# Fitting a helical minibinder to MraZ, one side chain at a time

The target is the transcriptional regulator MraZ from Maribellus: MAIFVGKHSAKVDDKGRLVLPAAFKKAVGEMKLEFVIVEKNRLNNCLDIHTEETWTENVKSFKKKLNPLNPLHDKLLQVYFQNFTRIAVAVNGRINIPSDFMEFAKLEKEVRFVGMFTSIRLNAVGDTKESEMSNEEYLSLLGSIGNVGGDED

The starting design is a 67-residue minibinder with two helices: SSEKQARLDALFDRFDELMYQYFQVLEQYVQNSGSLSPEEKKEMFEELDELLDQAHEARQQIKALLQ

The predicted pose of the binder on its target:
């Protein structure tokens, strides 16, 4: 299983194409990276990029939670599968993300790839600087995930 | 070895074919979902499940050979 960490800026070329960071292609190692699955992340309005291995495991896990006879789950399935596209990865790491996916994530001339452990997040750089988190905020959030669950003011 | 590499190549080709078929069926589902009966949806999801299981199995065999 490939592990993705780190942050990499990239530019969209004149044909709307991106080059996957070499570090992420290297992290796949001897497992070929001839295709990736790109997902619309509806919570964050960004794109998540999966290996085919990770995506197949994620879909199996998702389907185990569903009752196909439940009308709400049927509607969810229809929308869920519209969120994905399978994209070829060129030898040099170049990918061509469909325009509706680029528009969904508001991707412009500059983008940012962020390793998210088993996936890669693709963000717009936008009109703001990269998000930063102070050391104090980082340590506070790390403490909270151990879960006592209180809100803090 | 040449024999190990030939098997890896065959497994990668099988995985790629299964993923291609999976996305072809998925595209048909997305395009036709509003007109599918409950039985037709069940049959398409069974086909998707079979393709996904076979793709997962091929991928696990690749991982075992690469260890």
């Amino acid at each position: 299983m490939a592990i993705f960490v780190g942050k990499h800026s990239a530019k969209v070329d004149d044909k709307g194409r991106l080059v996957l960071p070499a570090a992420f292609k290297k992290a796949v190692g001897e497992m070929k990276l001839e295709f990736v699955i790109v997902e619309k992340n509806r919570l964050n309005n960004c794109l998540d990029i999966h290996t085919e291995e990770t995506w197949t495991e994620n879909v199996k896990s998702f389907k185990k939670k569903l009752n196909p006879l439940n009308p709400l789950h049927d509607k969810l399935l229809q929308v869920y599968f519209q969120n994905f596209t399978r994209i070829a990865v060129a030898v040099n790491g170049r990918i061509n993300i469909p325009s509706d996916f680029m528009e969904f994530a508001k991707l412009e001339k500059e983008v940012r790839f962020v390793g998210m452990f088993t996936s890669i997040r693709l963000n717009a750089v936008g009109d703001t600087k990269e998000s930063e988190m102070s050391n104090e905020e980082y340590l506070s959030l790390l403490g909270s995930i151990g879960n006592v669950g209180g809100d803090e003011d | 070895s040449s024999e190990k590499q030939a098997r890896l190549d065959a497994l990668f080709d099988r995985f790629d074919e299964l993923m291609y078929q999976y996305f072809q069926v998925l595209e048909q589902y997305v395009q036709n979902s509003g007109s599918l009966s409950p039985e037709e949806k069940k049959e398409m999801f069974e086909e998707l499940d079979e393709l996904l299981d076979q793709a997962h199995e091929a991928r696990q065999q690749i991982k075992a050979l690469l260890q």

The site spans helical, strand and loop regions of MraZ. It includes the target's acidic Glu34, Glu52, Glu53 and Glu57, basic Lys60, Lys63 and Arg86, and hydrophobic Met31, Trp55, Phe81 and Phe84. All structures and changes in binding described here are computed, and none is measured.

Each mutant is built on the working design, the best so far, and compared with it. Replacements always refer to the binder.

## The faces of the two helices

All told, the p.Asp16Tyr/p.Phe45Leu mutant is predicted to bind more weakly than the start. It exchanges an acid for an aromatic ring in helix 1 and a ring for a smaller side chain in helix 2. Neither the start nor the mutant docks in a reliable position, so contacts cannot explain the decline.

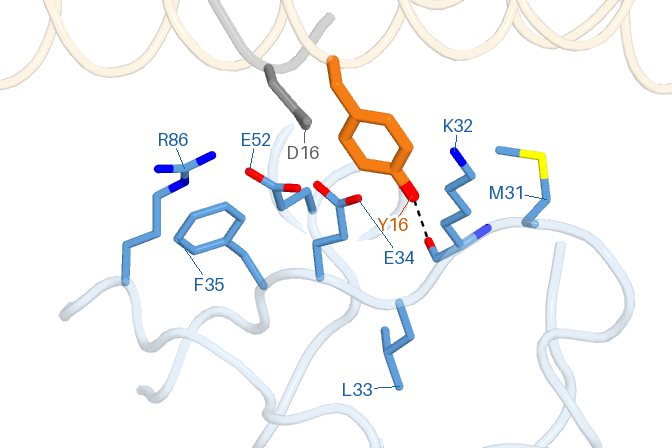
The p.Asp16Tyr replacement near target Glu34, Phe35, Glu52 and Arg86, with the old side chain in gray, the new one in orange and target residues in blue. In every panel, a dashed line is a polar contact in that particular model; only those that persist from model to model count as bonds in the text.

Grafting p.Tyr20Gln onto helix 1 leaves the predicted grip about the same. The smaller, polar glutamine only grazes target Arg86, which suggests it has little to contribute. The start remains the working design.

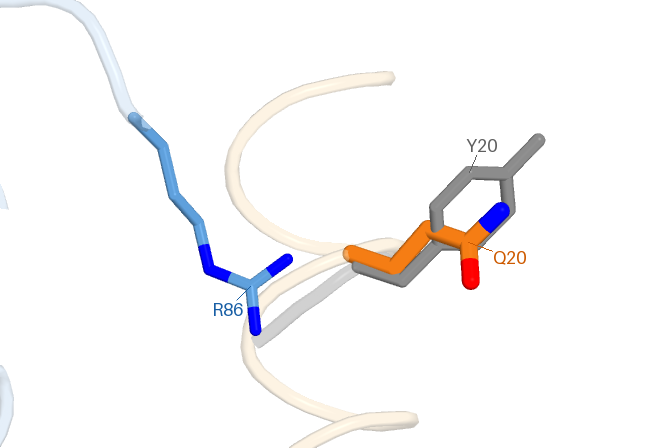
The p.Tyr20Gln replacement beside target Arg86.

With p.Met19Phe, also in helix 1, computed binding suffers. A rigid ring takes the place of a flexible chain, but the placement on MraZ is uncertain with either, leaving the cause open.

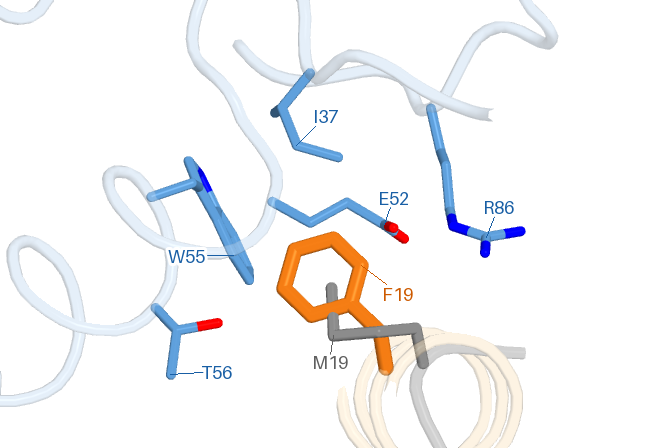
The p.Met19Phe replacement near target Ile37, Glu52, Trp55, Thr56 and Arg86.

The predicted effect of p.Asp49Tyr/p.Leu52His is reduced engagement with the target. Helix 2 loses a negative charge and swaps a hydrophobic leucine for a more polar ring. No dependable binding arrangement emerges, and the two effects cannot be separated.

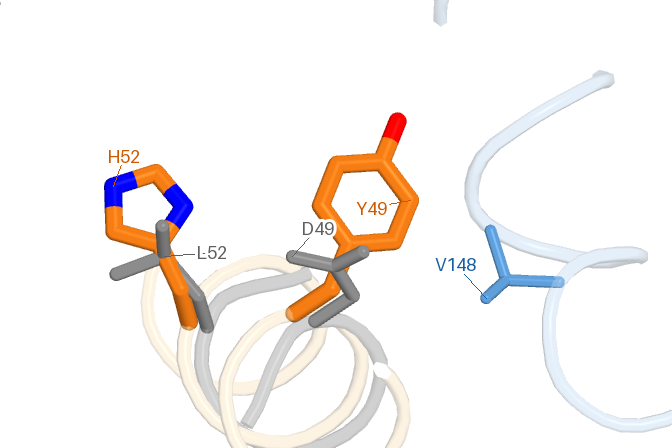
The p.Asp49Tyr/p.Leu52His replacements with target Val148, showing the old binder laid onto the new pose.

The model says p.Lys41Tyr weakens the interface. Helix 2 gives up a positive charge here, though without a trustworthy docked structure we cannot tell whether that is the reason.

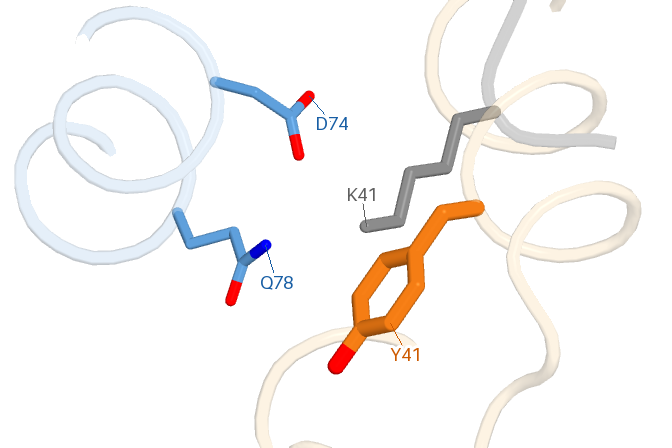
The p.Lys41Tyr replacement near target Asp74 and Gln78.

With p.Asp53Trp, the modelled association seems to deteriorate. A short acid in helix 2 becomes the bulkiest aromatic side chain, and the binder still finds no clear seat on MraZ.

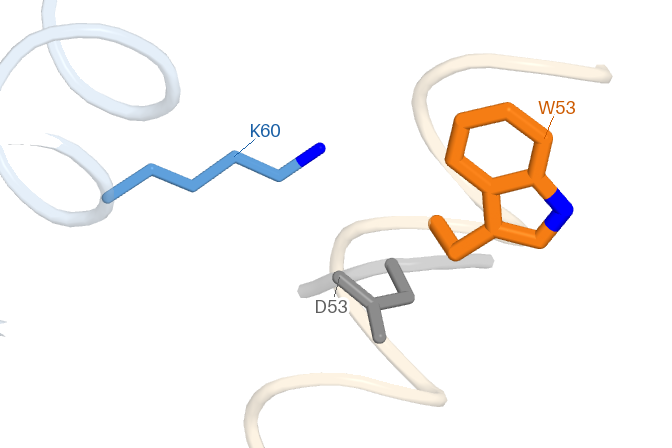
The p.Asp53Trp replacement beside target Lys60.

Overall, the p.Asp49Glu mutant is expected to bind more weakly. This helix 2 replacement keeps the charge and adds just one methylene group. Reach may matter here, but there are no reliable contacts to confirm it.

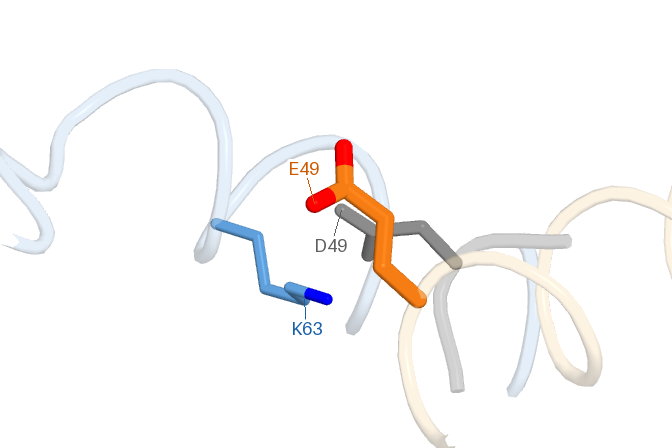
The p.Asp49Glu replacement beside target Lys63.

Introducing p.Asp16Ala/p.Leu26Tyr loosens the predicted grip. One helix 1 position loses its acid while another gains a large ring with a hydroxyl group. The docking remains unresolved, so neither can be singled out, and the working design is still the start.

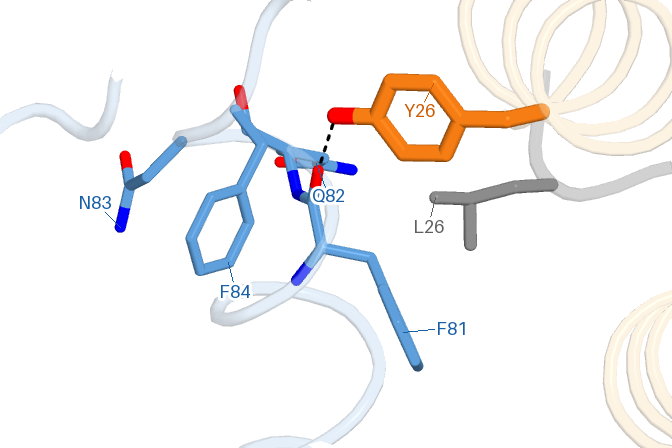
The p.Leu26Tyr replacement near target Phe81, Gln82, Asn83 and Phe84.

## Around target Glu34, Glu52 and Lys60

In the case of p.Phe15Lys/p.His56Leu, predicted binding improves. The binder now takes up a defined position. In helix 1, its Lys15 forms salt bridges with target Glu34 and Glu52, acids to which phenylalanine could offer no counter-charge. In helix 2, its Leu56 rests against target Lys60, whose long hydrocarbon stem can make a good partner for a nonpolar side chain.

Both changes make chemical sense, but they arrive together and neither can claim the gain alone. The pair is carried forward as the new working design.

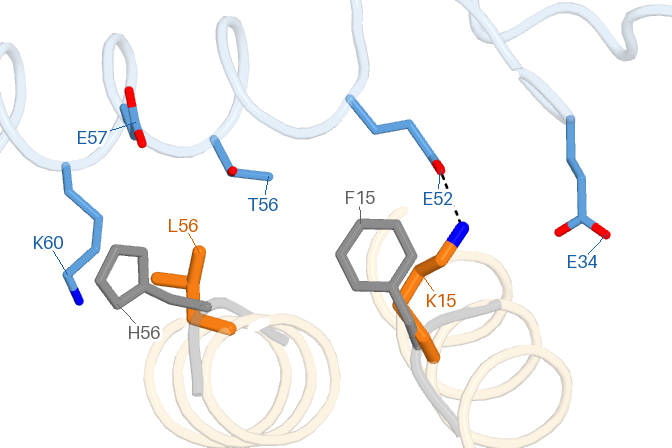
The p.Phe15Lys/p.His56Leu replacements with target Glu34, Glu52, Thr56, Glu57 and Lys60.

## Helix 2, from target Met31 to Lys60

For p.Leu66Asn, computed engagement falls below that of the working design. At the end of helix 2, binder Leu66 lies against Glu30 and Met31 in a target loop. With asparagine there, the whole binder loses its defined placement. A small polar amide is probably a poor substitute for leucine against methionine, so the leucine stays.

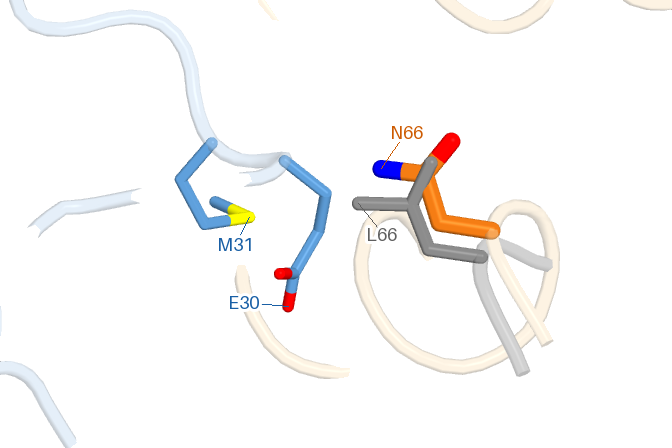
The p.Leu66Asn replacement beside target Glu30 and Met31.

According to the model, p.Asp53Glu leaves the strength of the interface essentially intact. Binder Asp53 forms a salt bridge with target Lys60, while the longer glutamate makes no lasting contact. That bridge therefore looks dispensable, perhaps because water competes well for exposed charges. With nothing gained, the aspartate is retained.

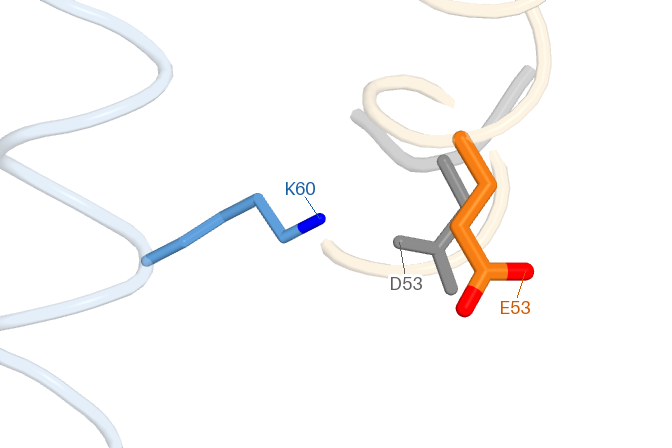
The p.Asp53Glu replacement beside target Lys60.

With p.Leu56Gln/p.Arg59Lys, the predicted association appears to worsen. In the working design, binder Leu56 leans on target Lys60, and binder Arg59 lies against target Met31 and Glu53. The mutant no longer docks convincingly. Glutamine is more polar than leucine, and lysine lacks arginine's broad, flat tip, so poorer packing at either position could be responsible.

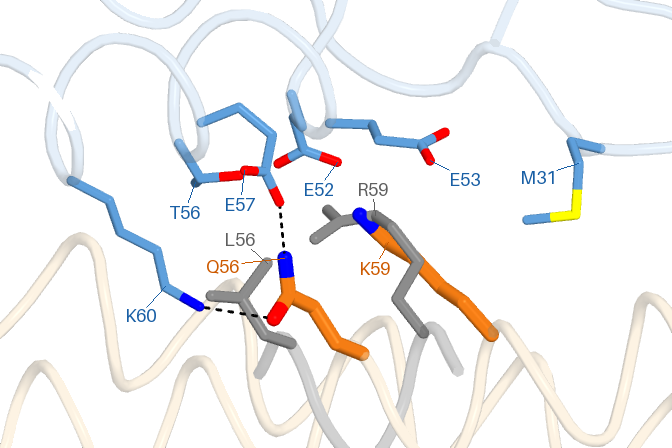
The p.Leu56Gln/p.Arg59Lys replacements with target Met31, Glu52, Glu53, Thr56, Glu57 and Lys60.

## Helix 1, from target Gln78 to Glu34

On balance, the p.Ser33His mutant is predicted to bind no differently. At the far end of helix 1, binder Ser33 touches target Gln78 and forms a hydrogen bond with it. Histidine preserves both interactions and also hydrogen-bonds to target Asp74. The extra bond may merely replace one with water, and the working design keeps its serine.

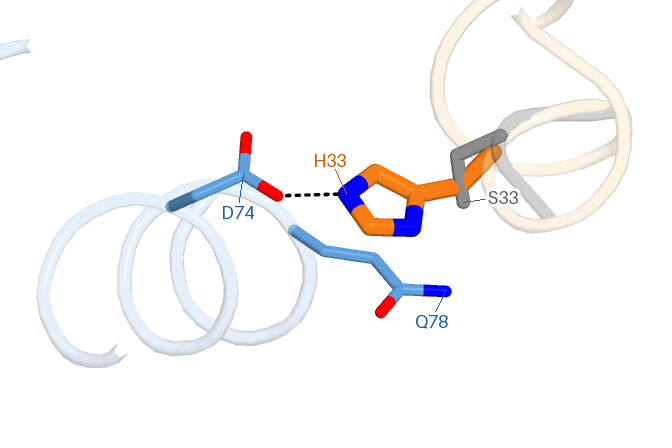
The p.Ser33His replacement beside target Asp74 and Gln78.

Adding p.Asp16Asn to the working design improves its predicted grip. Binder Asp16 sits against target Phe35, with its negative charge close to those of target Glu34 and Glu52. Asparagine is nearly the same shape but neutral. It keeps the Phe35 contact and donates a hydrogen bond to Glu34, apparently turning a repulsion into an attraction.

The gain comes even though binder Lys15 loses its salt bridge to target Glu34 and binder Tyr29 loses its hydrogen bond to target Asp74. Tyrosine and alanine also removed the charge at position 16 and fared worse, but each came with a second replacement in the starting design, so they are not clean comparisons. Asn16 joins the working design.

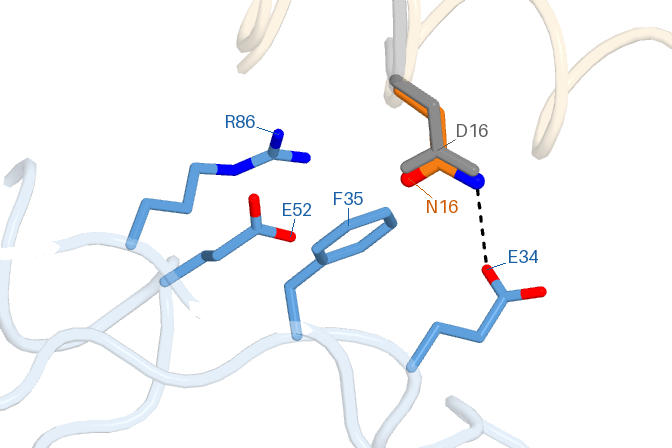
The p.Asp16Asn replacement with target Glu34, Phe35, Glu52 and Arg86.

Under p.Met19Lys/p.Tyr22Lys, computed binding suffers badly. In helix 1, binder Met19 nestles among target Glu52, Trp55 and Arg86, and binder Tyr22 also lies against Trp55. With lysines at both positions, the binder has no reliable placement. The likely cost is putting charges where hydrophobic side chains covered the tryptophan, possibly with repulsion from Arg86, although each lysine's share is unknown.

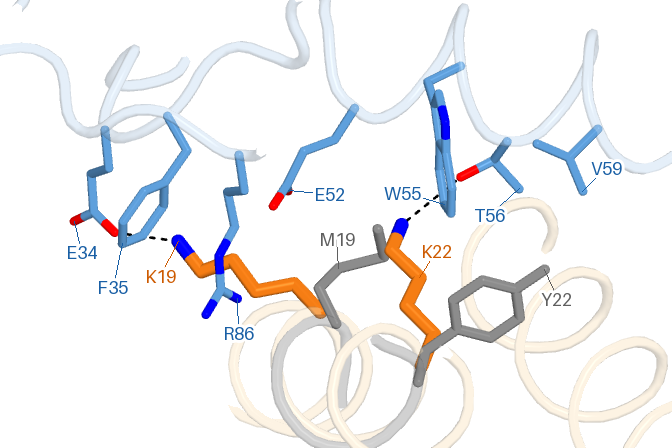
The p.Met19Lys/p.Tyr22Lys replacements with target Glu52, Trp55, Thr56, Val59 and Arg86.

## Both helices along the target's Glu52 to Lys63 stretch

The modelled effect of p.Leu48Met is engagement comparable to the working design. Neither side chain holds a consistent contact with MraZ from this helix 2 position. Trading one mid-sized hydrophobic residue for another seems to matter little here, and the leucine stays.

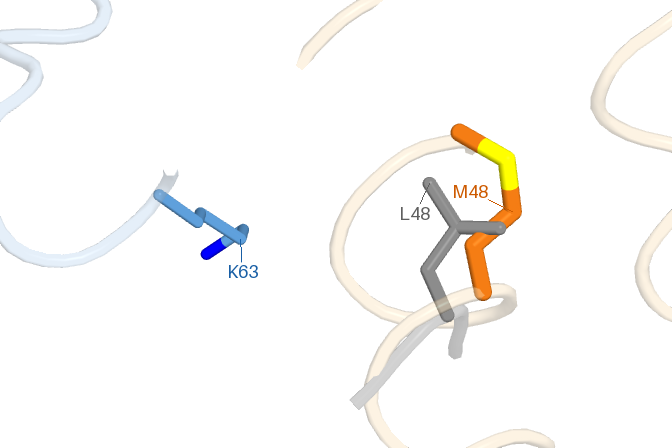
The p.Leu48Met replacement near target Lys63.

The model says p.Arg59Phe greatly strengthens the interface. Binder Arg59, in helix 2, lies against target Met31 and Glu53 and forms salt bridges with Glu53 and Glu57. Phenylalanine gives up those bridges and settles against target Glu52 and Glu53. Glutamates have nonpolar stems, and a flat ring may gain more by covering them than a flexible arginine gains by pairing with their tips.

Helix 1 adjusts too. Binder Tyr22 and Phe23 leave target Trp55: Tyr22 now touches and hydrogen-bonds to target Thr56, while Phe23 meets target Phe84. Binder Asn16 loses contact with target Phe35. Some of the gain may come from this reseating. Phe59 is carried into the working design.

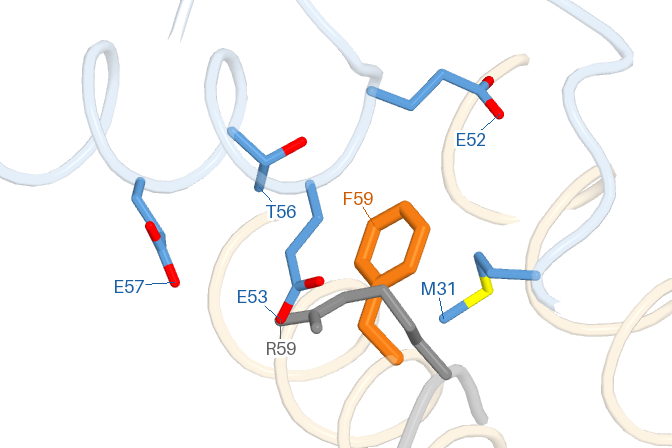
The p.Arg59Phe replacement with target Met31, Glu52, Glu53, Thr56 and Glu57.

With p.Met19Phe, now made in this updated design, the predicted association seems to decline. Binder Met19 rests against target Glu52 and Arg86. The ring keeps those contacts and adds target Trp55, but its neighbors shift. Binder Tyr22 and Phe23 return to Trp55, and Asn16 returns to target Phe35. Meanwhile Tyr22 loses its packing and hydrogen bond with target Thr56, and binder Leu26 parts from target Phe84.

The rigid ring appears to undo much of the reseating that came with Phe59. Phenylalanine also fared worse here in the starting design, which suggests that methionine's slim, flexible chain suits the space better.

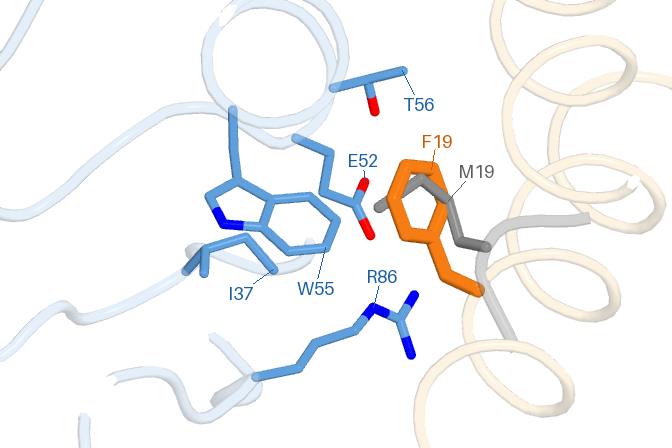
The p.Met19Phe replacement with target Ile37, Glu52, Trp55, Thr56 and Arg86.

## The whole interface

The best design overall carries p.Phe15Lys/p.Asp16Asn/p.His56Leu/p.Arg59Phe: SSEKQARLDALFDRKNELMYQYFQVLEQYVQNSGSLSPEEKKEMFEELDELLDQALEAFQQIKALLQ

It is predicted to bind far better than the start, with a confidently modelled interface. In this complex, binder Lys15 again pairs with target Glu34, and binder Tyr29 again hydrogen-bonds to target Asp74.

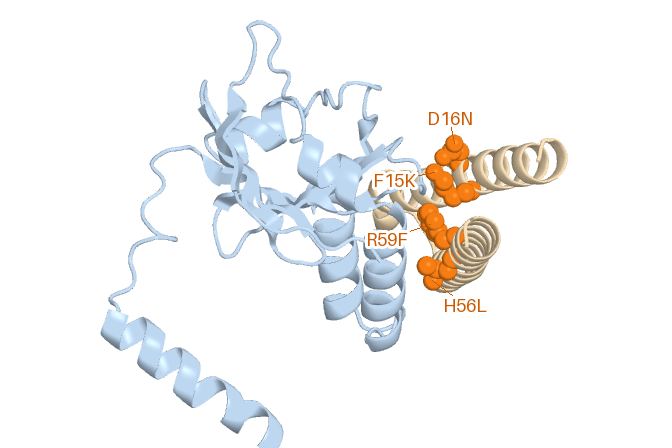
The whole final complex, with the target in pale blue, the binder in pale orange and the side chains that differ from the start as orange spheres.

On helix 1, the predictions favor a positive charge at binder position 15, facing target Glu34 and Glu52, and a neutral hydrogen-bond donor at 16. They favor flexible methionine at 19 and keeping Tyr22 beside target Thr56. Binder Phe23, Leu26, Tyr29 and Val30 extend the interface over a hydrophobic patch that includes target Leu77, Phe81 and Phe84, though none of them was replaced on its own.

On helix 2, the predictions favor nonpolar surface, even opposite charged residues. That means phenylalanine at 59 against target Glu52 and Glu53, leucine at 56 against target Thr56 and Glu57, and leucine at 66 against target Met31. The support for Leu56, like that for Lys15, comes only from paired replacements. Binder Phe45 and Leu52 add packing, while binder Lys41 and Asp49 form salt bridges with target Asp74 and Lys63, respectively. Positions 20, 33, 48 and 53 each tolerate a modest change, although tryptophan at 53 is disfavored.

The predictions argue against an acid at 16, a rigid ring at 19, lysines at 19 and 22 together, and a small polar side chain at 66. Above all, they favor close packing against the target's nonpolar surfaces, including the stems of its charged residues, with no acid crowding Glu34 and Glu52.